We begin with a small binder of 66 residues whose first two helices, and the loops beside them, lie against ribonuclease T2 from a cyanobacterium (Cyanophyceae), an RNA-cutting enzyme. The sequence used may be a single domain of it. Everything here, structures and effects alike, is a plausible but unverified prediction from a structural model; nothing has been measured.

The target sequence: MRFIIAFLLSFLLLGQQVTYADICPTKGCVEKYLLSLSWQSAFCETHPNKIECMAQTENGYDASNFTLHGLWPDKLAYCGVSRDDINNDKTGNWAALPVVEVDAETSSELIEVMPGVVSNLERHEWVKHGTCDGRNADEYYDIAVDLLKEVNASDVRDLFAQNIGETISLSEVKTAFDRTFGQGASSSLSLKCNPDSKLATEIRLKIKRPQPGQKLADVLIPSGALSCDKVLIDAVGIGSLSQS

The starting binder: MKRKISKEIVEQFVEAIKLIMELKRKGNNEAADKIARLAEQVFKGFSAEEQQQFAKEVQAEMERRR

Computed backbone of the complex, before any changes:
Amino acid sequence: MRFIIAFLLSFLLLGQQVTYADICPTKGCVEKYLLSLSWQSAFCETHPNKIECMAQTENGYDASNFTLHGLWPDKLAYCGVSRDDINNDKTGNWAALPVVEVDAETSSELIEVMPGVVSNLERHEWVKHGTCDGRNADEYYDIAVDLLKEVNASDVRDLFAQNIGETISLSEVKTAFDRTFGQGASSSLSLKCNPDSKLATEIRLKIKRPQPGQKLADVLIPSGALSCDKVLIDAVGIGSLSQS
Amino acid sequence: MKRKISKEIVEQFVEAIKLIMELKRKGNNEAADKIARLAEQVFKGFSAEEQQQFAKEVQAEMERRR
């Protein structure tokens, strides 16, 4: 009798511990992400009235580097977000969204690499996507910025920056990506463009859940997303490539 | 002359001013200076005549939010 009760109690305690120890420490243990990086000059062709687009200069960071659009948990949005915040987000009233809590270093970095911060893009990306990550906003954005910086140190960034005003192929983009991140790495990459102008608008990278300090090459996973076969690399200035 | 003053850009400029003030209050002068330079580029993109009208509209929007 006494041994049977003690055995049953030990089994119940072990069962409870196993349940919490085997689960991701955050709700909705997200394992896959899409890292979306903009070519800001092309983004501005369809958003000419955004303050970050009116402010763009030929010598700015965003004239010759990819910029952070977002780090998107797969198939989730608005995790634990109030109805009012969802409505403000969907109607484009991002100034009404809560301030995103990041430290001074992260704030300073985001303003440079994410031009849309001046129009509250980081509030939108947090409310819609960051809330589903399970980490605090400072760690979430530190990870996204670190991964962006690896891409901006890559042969892909150099290819874009050296071919402003020119058409490049998907094959050239994939070759440049593989040179930096390893053979076959470009299976993770999709190249987005405007269907009318053929301007390259974004590169998107399919990744597994990144950890702080983890290298981009170690998290890349294959993407099935479609790409444009050829793209025009836009310059600063609305309509700059179509004007004589 | 070619840059149009819109309600959208006036409101965004006021939000940029508020962001600059908040960053300075927190002692984050580097971030505040980055936003200030961005706001200055927008302003300089207007003609001298439009700059006067833009400044009036920004002041009016700030007063409305007071």

The binder's helix 1 runs past the target's loop at Pro48, Asn49 and Lys50 and reaches Ile51. Helix 2 covers a greasy patch of target Ile51, Ala55, Ile111 and Val118, with target Ser108 at one end. Binder Arg3 sits in the loop before helix 1, and binder Asn28 in the turn between the helices. This design is our first template. A substitution set replaces the template only when it is predicted to do better.

Trial 1 combines Arg3→Ile, Glu8→Leu, Ala31→Met and Leu38→Ala. Arg3 hydrogen-bonds the backbone of target Met54; Glu8 grazes Asn49; Ala31 lies lightly near Ser107, Ser108 and Ile111; Leu38 covers Ile51, Ala55 and Val118. The binder bearing all four is predicted to stick to the target far worse than the template, which stays. The model finds no placement it trusts, so no new contacts can be read. Loss of Leu38's greasy surface may contribute, but four changes share the blame.

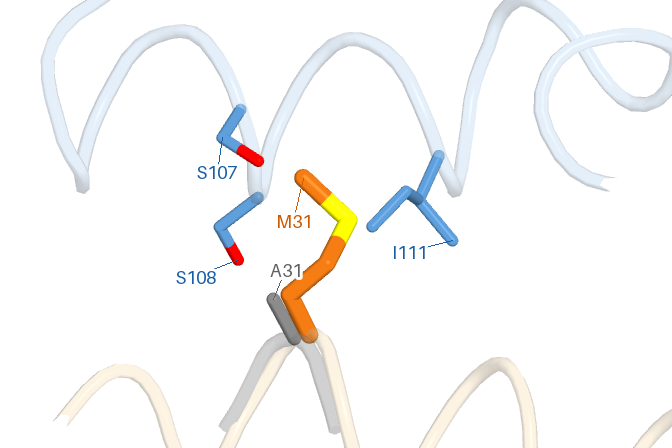
Ala31→Met, with the variant laid onto the earlier design's pose, near target Ser107, Ser108 and Ile111; the old side chain is gray, the new one orange and the target blue. Throughout, dashed lines are the polar contacts of just the one model drawn; the text counts only contacts that most of the models share.

Trial 2 combines Glu8→Arg, Glu15→Leu, Ala16→Arg and Val42→Ile. On the target, Glu15 rests against Ala95, Ala16 sits lightly by Ile51 and Val118, and Val42 fills in against Ile51, Met54 and Ala55. Modeling suggests that, upon these substitutions, the binder loses much of its affinity for the target. The template stands. Again there is no trustworthy placement. Arginine is far bulkier than alanine, so crowding at position 16 is one possible cause, not an isolated one.

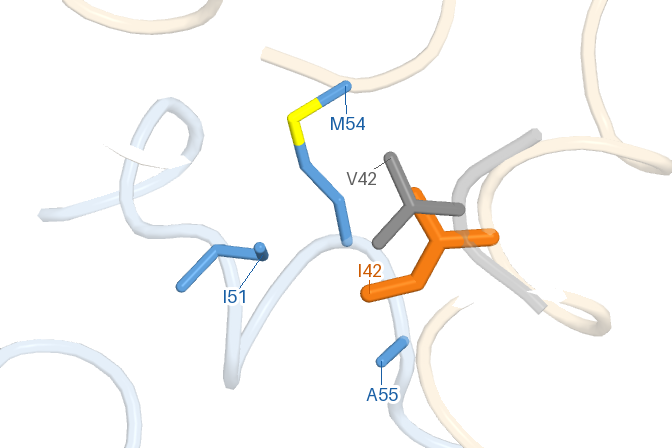
Val42→Ile, with the variant laid onto the earlier design's pose, beside target Ile51, Met54 and Ala55.

Trial 3 combines Arg3→Ile, Leu23→Pro, Ile35→Val and Leu38→Ile. Leu23, late in helix 1, lightly meets target Ser107 and Ile111, while Ile35 lies on Ile111 and Val118. It seems that this set, placed in the template, is strongly unfavorable to predicted binding, and it is dropped. The model cannot seat the binder with confidence. Proline tends to break helices, which makes Leu23→Pro a natural suspect, though the trial does not separate it from the rest.

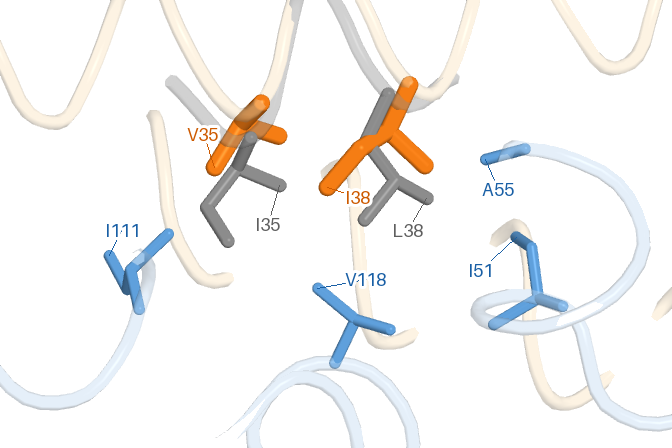
Leu38→Ile and Ile35→Val, with target Ile51, Ala55, Ile111 and Val118.

Trial 4 is a single substitution, Glu15→Gln, in helix 1, where the glutamate rests on target Ala95. Predicted affinity for the target after Glu15→Gln: about unchanged, so the template remains. Gln15 rests on Ala95 just as before. The two side chains are close in size, and the negative charge appears to matter little here.

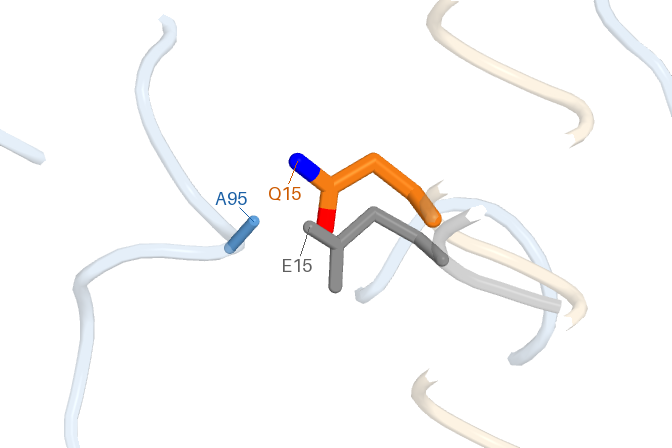
Glu15→Gln, next to target Ala95.

Trial 5 is also single: Gln12→Met. In the middle of helix 1, the Gln12 side chain hydrogen-bonds the backbone of target Asn49 and Ile51 and lies along Lys50. By prediction, Gln12→Met greatly weakens binding to the target, and the template is kept. No reliable placement emerges. Methionine is similar in length but cannot replace those hydrogen bonds, which is the likely reason.

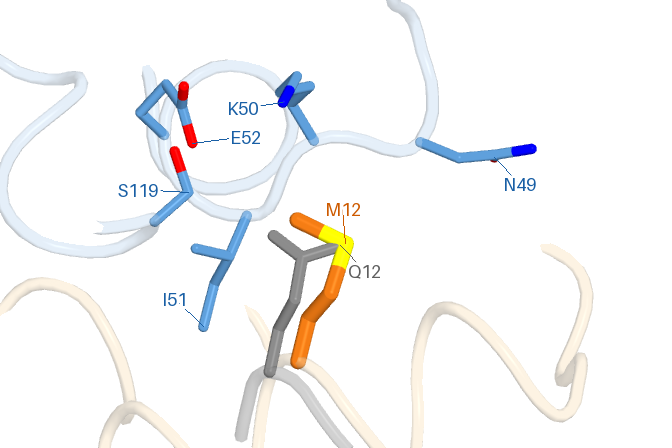
Gln12→Met, with target Asn49, Lys50 and Ile51 among the residues drawn.

Trial 6 combines Glu15→Asp, Leu23→Thr, Glu30→Leu and Ala31→Lys. Glu30, at the start of helix 2, hydrogen-bonds target Ser108; the other three make the contacts already described. The binder bearing this set is predicted to stick to the target worse than the template, which is retained. The binder shifts. Lys31 forms a salt bridge with target Glu122 and hydrogen bonds to Asn120 and the backbone of Val117, but sits near the like-charged Arg123. Meanwhile Gln12 loses its hold on Ile51, and Asn28 leaves Ala104. The new polar contacts perhaps do not repay those losses.

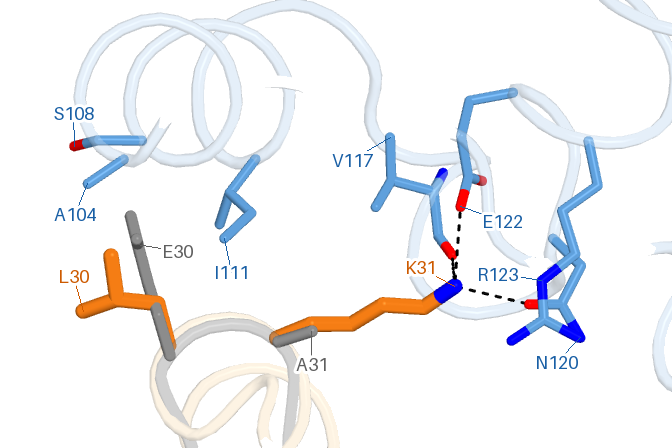
Ala31→Lys and Glu30→Leu, with the old binder laid onto the new pose, near target Ser108, Val117, Glu122 and Arg123.

Trial 7 tests Asn28→Phe alone. In the turn between the helices, Asn28 touches only target Ala104. Modeling suggests that, upon Asn28→Phe, the binder gains a great deal of affinity for the target. Phe28 joins the template. It now covers Asp103, Ala104 and Ser107, and the larger aromatic surface probably accounts for the gain.

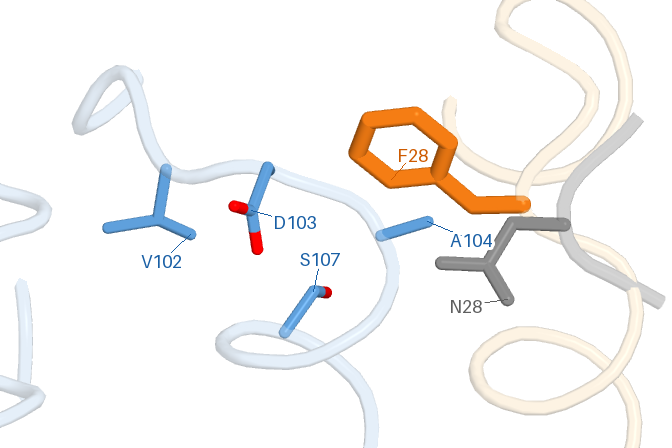
Asn28→Phe, with target Val102, Asp103, Ala104 and Ser107.

Trial 8 tests Lys26→Arg, near the end of helix 1, where the lysine grazes target Val99 and Glu101. It seems that Lys26→Arg, placed in the template, is roughly inconsequential for predicted binding, and Lys26 stays. Arg26 does hydrogen-bond the backbone of target Val102, yet the contacts do not explain why this brings no clear benefit.

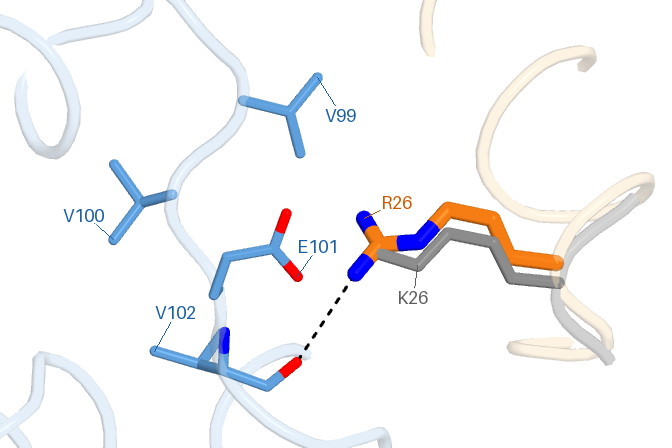
Lys26→Arg, with target Val99, Val100, Glu101 and Val102.

Trial 9 combines Arg3→Phe, Ala16→Thr and Leu38→Lys, at three positions already met. Predicted affinity for the target after the three substitutions: improved. All three enter the template. Phe3 gives up the hydrogen bond but still lies on Met54; Thr16 keeps light contacts; Lys38 leaves Ile51 yet holds Ala55 and Val118. Lysine's long carbon chain can cover greasy neighbors, which may be why it is tolerated. The gain belongs to the set.

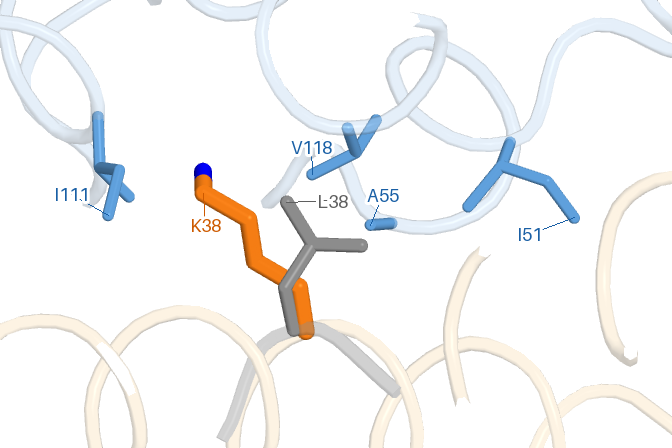
Leu38→Lys, with target Ile51, Ala55, Ile111 and Val118.

Trial 10 combines Phe13→Tyr, Glu30→Lys and Ile35→Val. Phe13, in helix 1, rests on target Ile51. Together, these substitutions are predicted to leave binding to the target about unchanged, and none is adopted. Tyr13 and Val35 keep their partners, while Lys30 only skims Ser108. Valine is greasy like isoleucine, which fits the retained contacts at position 35.

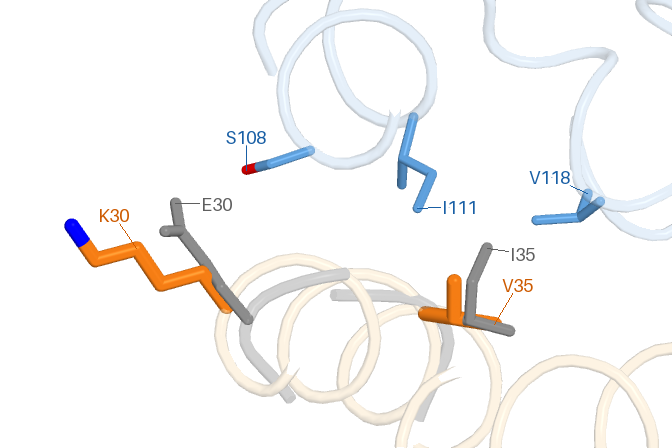
Ile35→Val and Glu30→Lys, near target Ser108, Ile111 and Val118.

Trial 11 combines Ile9→Arg, Lys34→Leu and Gln41→Ile. Ile9 lies on target Asn49 and Met54; Lys34 hydrogen-bonds both the side chain and backbone of Ser108; Gln41 rests on Ala55 and Thr57. The binder bearing this set is predicted to stick to the target far worse than the template, which is unchanged. None of the three new residues holds a steady contact, and Glu30 also loses Ser108. Leucine cannot supply Lys34's hydrogen bonds, a likely factor among three.

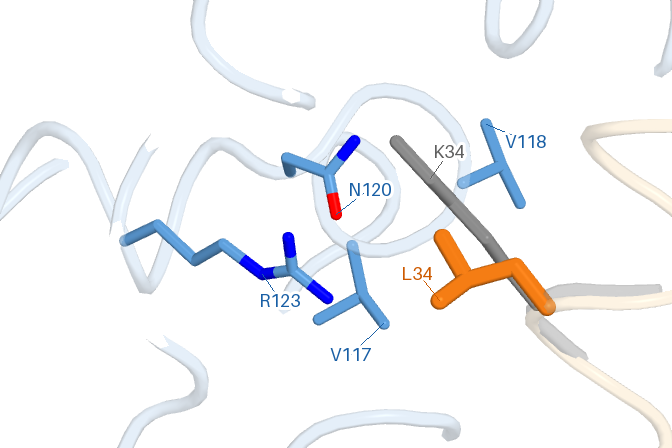
Lys34→Leu, with the old binder laid onto the new pose, near target Val117, Val118, Asn120 and Arg123.

Trial 12 combines Glu30→Asp, Ala31→Ser, Lys34→Val and Ile35→Tyr, all in helix 2 over target Ser108, Ile111 and Val118. Modeling suggests that, upon these substitutions, the binder loses much of its affinity for the target. The template holds. No dependable placement is found. Valine, like leucine, lacks the polar group that lets Lys34 bond with Ser108, but the other changes may matter too.

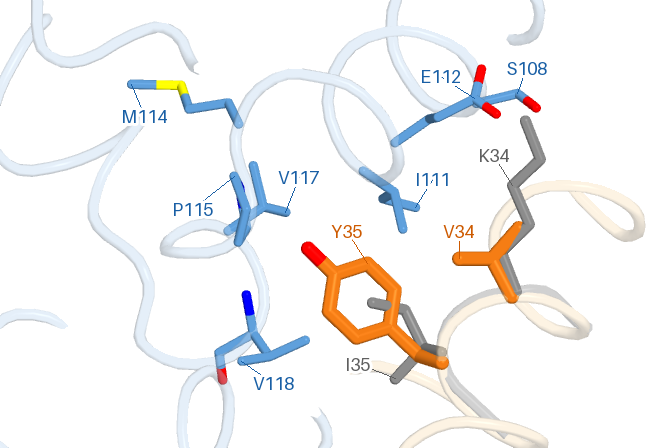
Ile35→Tyr and Lys34→Val, with the variant laid onto the earlier design's pose, near target Ser108, Ile111 and Val118.

Trial 13 combines Phe3→Met, Phe28→Ser and Lys38→Val, at positions the template has already changed. It seems that this set, placed in the template, is unfavorable to predicted binding, and it is set aside. Met3 and Val38 keep their partners, but Ser28 retains only Ala104, losing Asp103 and Ser107. Serine is probably too small to cover that patch, though its share of the loss is not isolated.

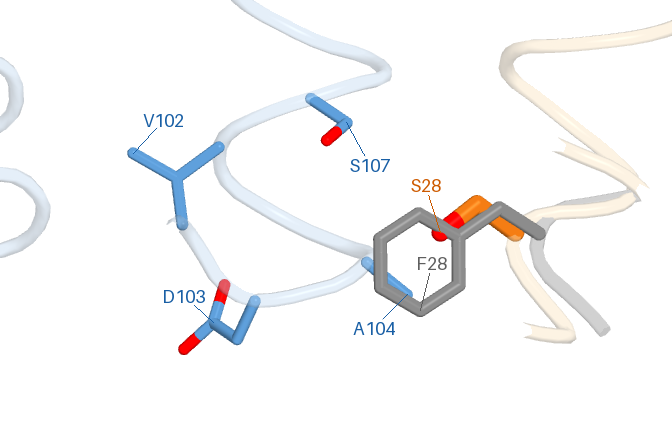
Phe28→Ser, with target Val102, Asp103, Ala104 and Ser107.

Trial 14 returns to Lys26→Arg in the newer template, where Lys26 grazes target Val99, Val100 and Val102. Predicted affinity for the target after Lys26→Arg: about unchanged, so lysine stays. Arg26 grazes the same three residues. Both side chains are long and positively charged, which fits the result.

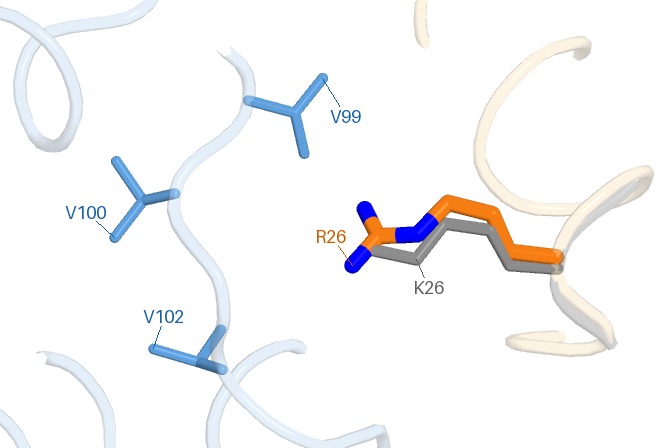
Lys26→Arg, with target Val99, Val100 and Val102.

Trial 15 combines Ile9→Arg, Gln12→Asn, Ile35→Val and Gln41→Ile. The old residues make the contacts described earlier, except that Gln12 no longer lies on Lys50. Together, these substitutions are predicted to strengthen binding to the target, and all four enter the template. Arg9 hydrogen-bonds Asn49 and the backbone of Pro48; Asn12 keeps its bond to the backbone of Asn49 but not Ile51; Val35 and Ile41 hold their partners. Glu8 now hydrogen-bonds Asn49 as well. The added polar contacts may help, but credit is shared.

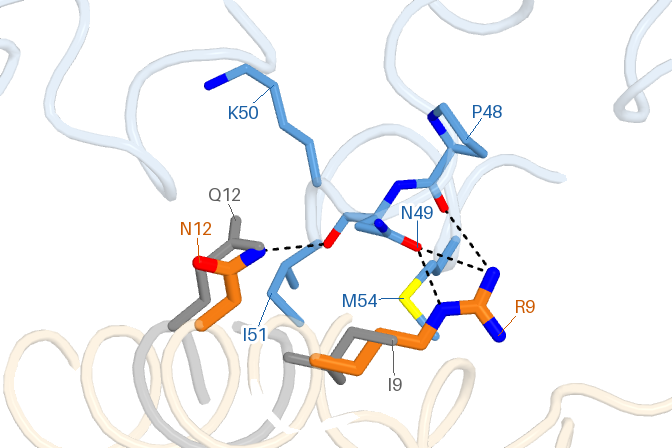
Ile9→Arg and Gln12→Asn, with target Pro48, Asn49, Ile51 and Met54.

Trial 16 tests Ala31→Leu alone, where the alanine lies against target Ser107 and Ser108. The binder bearing Ala31→Leu is predicted to stick to the target far worse than the template. Ala31 stays. The binder takes up a different pose, and Leu31 finds no lasting contact. Leucine's extra bulk probably does not fit in this close spot.

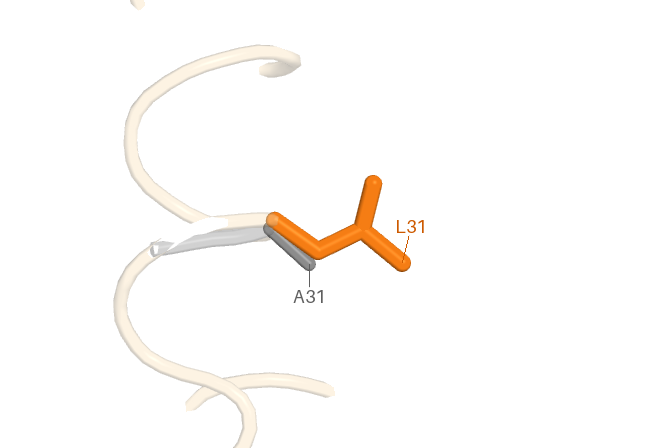
Ala31→Leu, with the old binder laid onto the new pose; no target residue is close enough to be drawn.

The overall best is therefore the template formed in trial 15, predicted to bind far better than the starting design. It carries Phe3, Arg9, Asn12, Thr16, Phe28, Val35, Lys38 and Ile41.

The final binder: MKFKISKERVENFVETIKLIMELKRKGFNEAADKVARKAEIVFKGFSAEEQQQFAKEVQAEMERRR

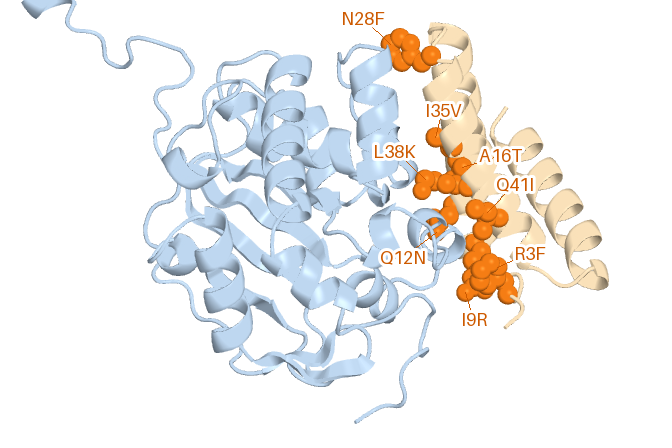
The whole final complex, target pale blue and binder pale orange, with the side chains that differ from the start as orange spheres.

What does this target want from a binder? The predictions most clearly favor a large aromatic residue at position 28, over target Asp103, Ala104 and Ser107, and a small alanine at 31, against Ser107 and Ser108. Position 12 needs a polar side chain that can reach the backbone of target Asn49; methionine there is costly. Lysine at 34 looks valuable for its bonds to Ser108, since both sets that replace it with a greasy residue fare badly, though neither isolates it. Near Pro48 and Asn49, arginine at 9 appears in one failed set and one successful one, so its value depends on its company. Greasy residues suit 35, 41 and 42, facing Ile111 and Val118 or Ala55; valine serves at 35, and Phe3 sits well on Met54. Lysine works at 38 within a successful set. Positions 15 and 26 tolerate a close substitute. What to avoid, as far as these predictions go, is bulk at 31, loss of hydrogen bonding at 12 and, more tentatively, at 34, and proline within helix 1.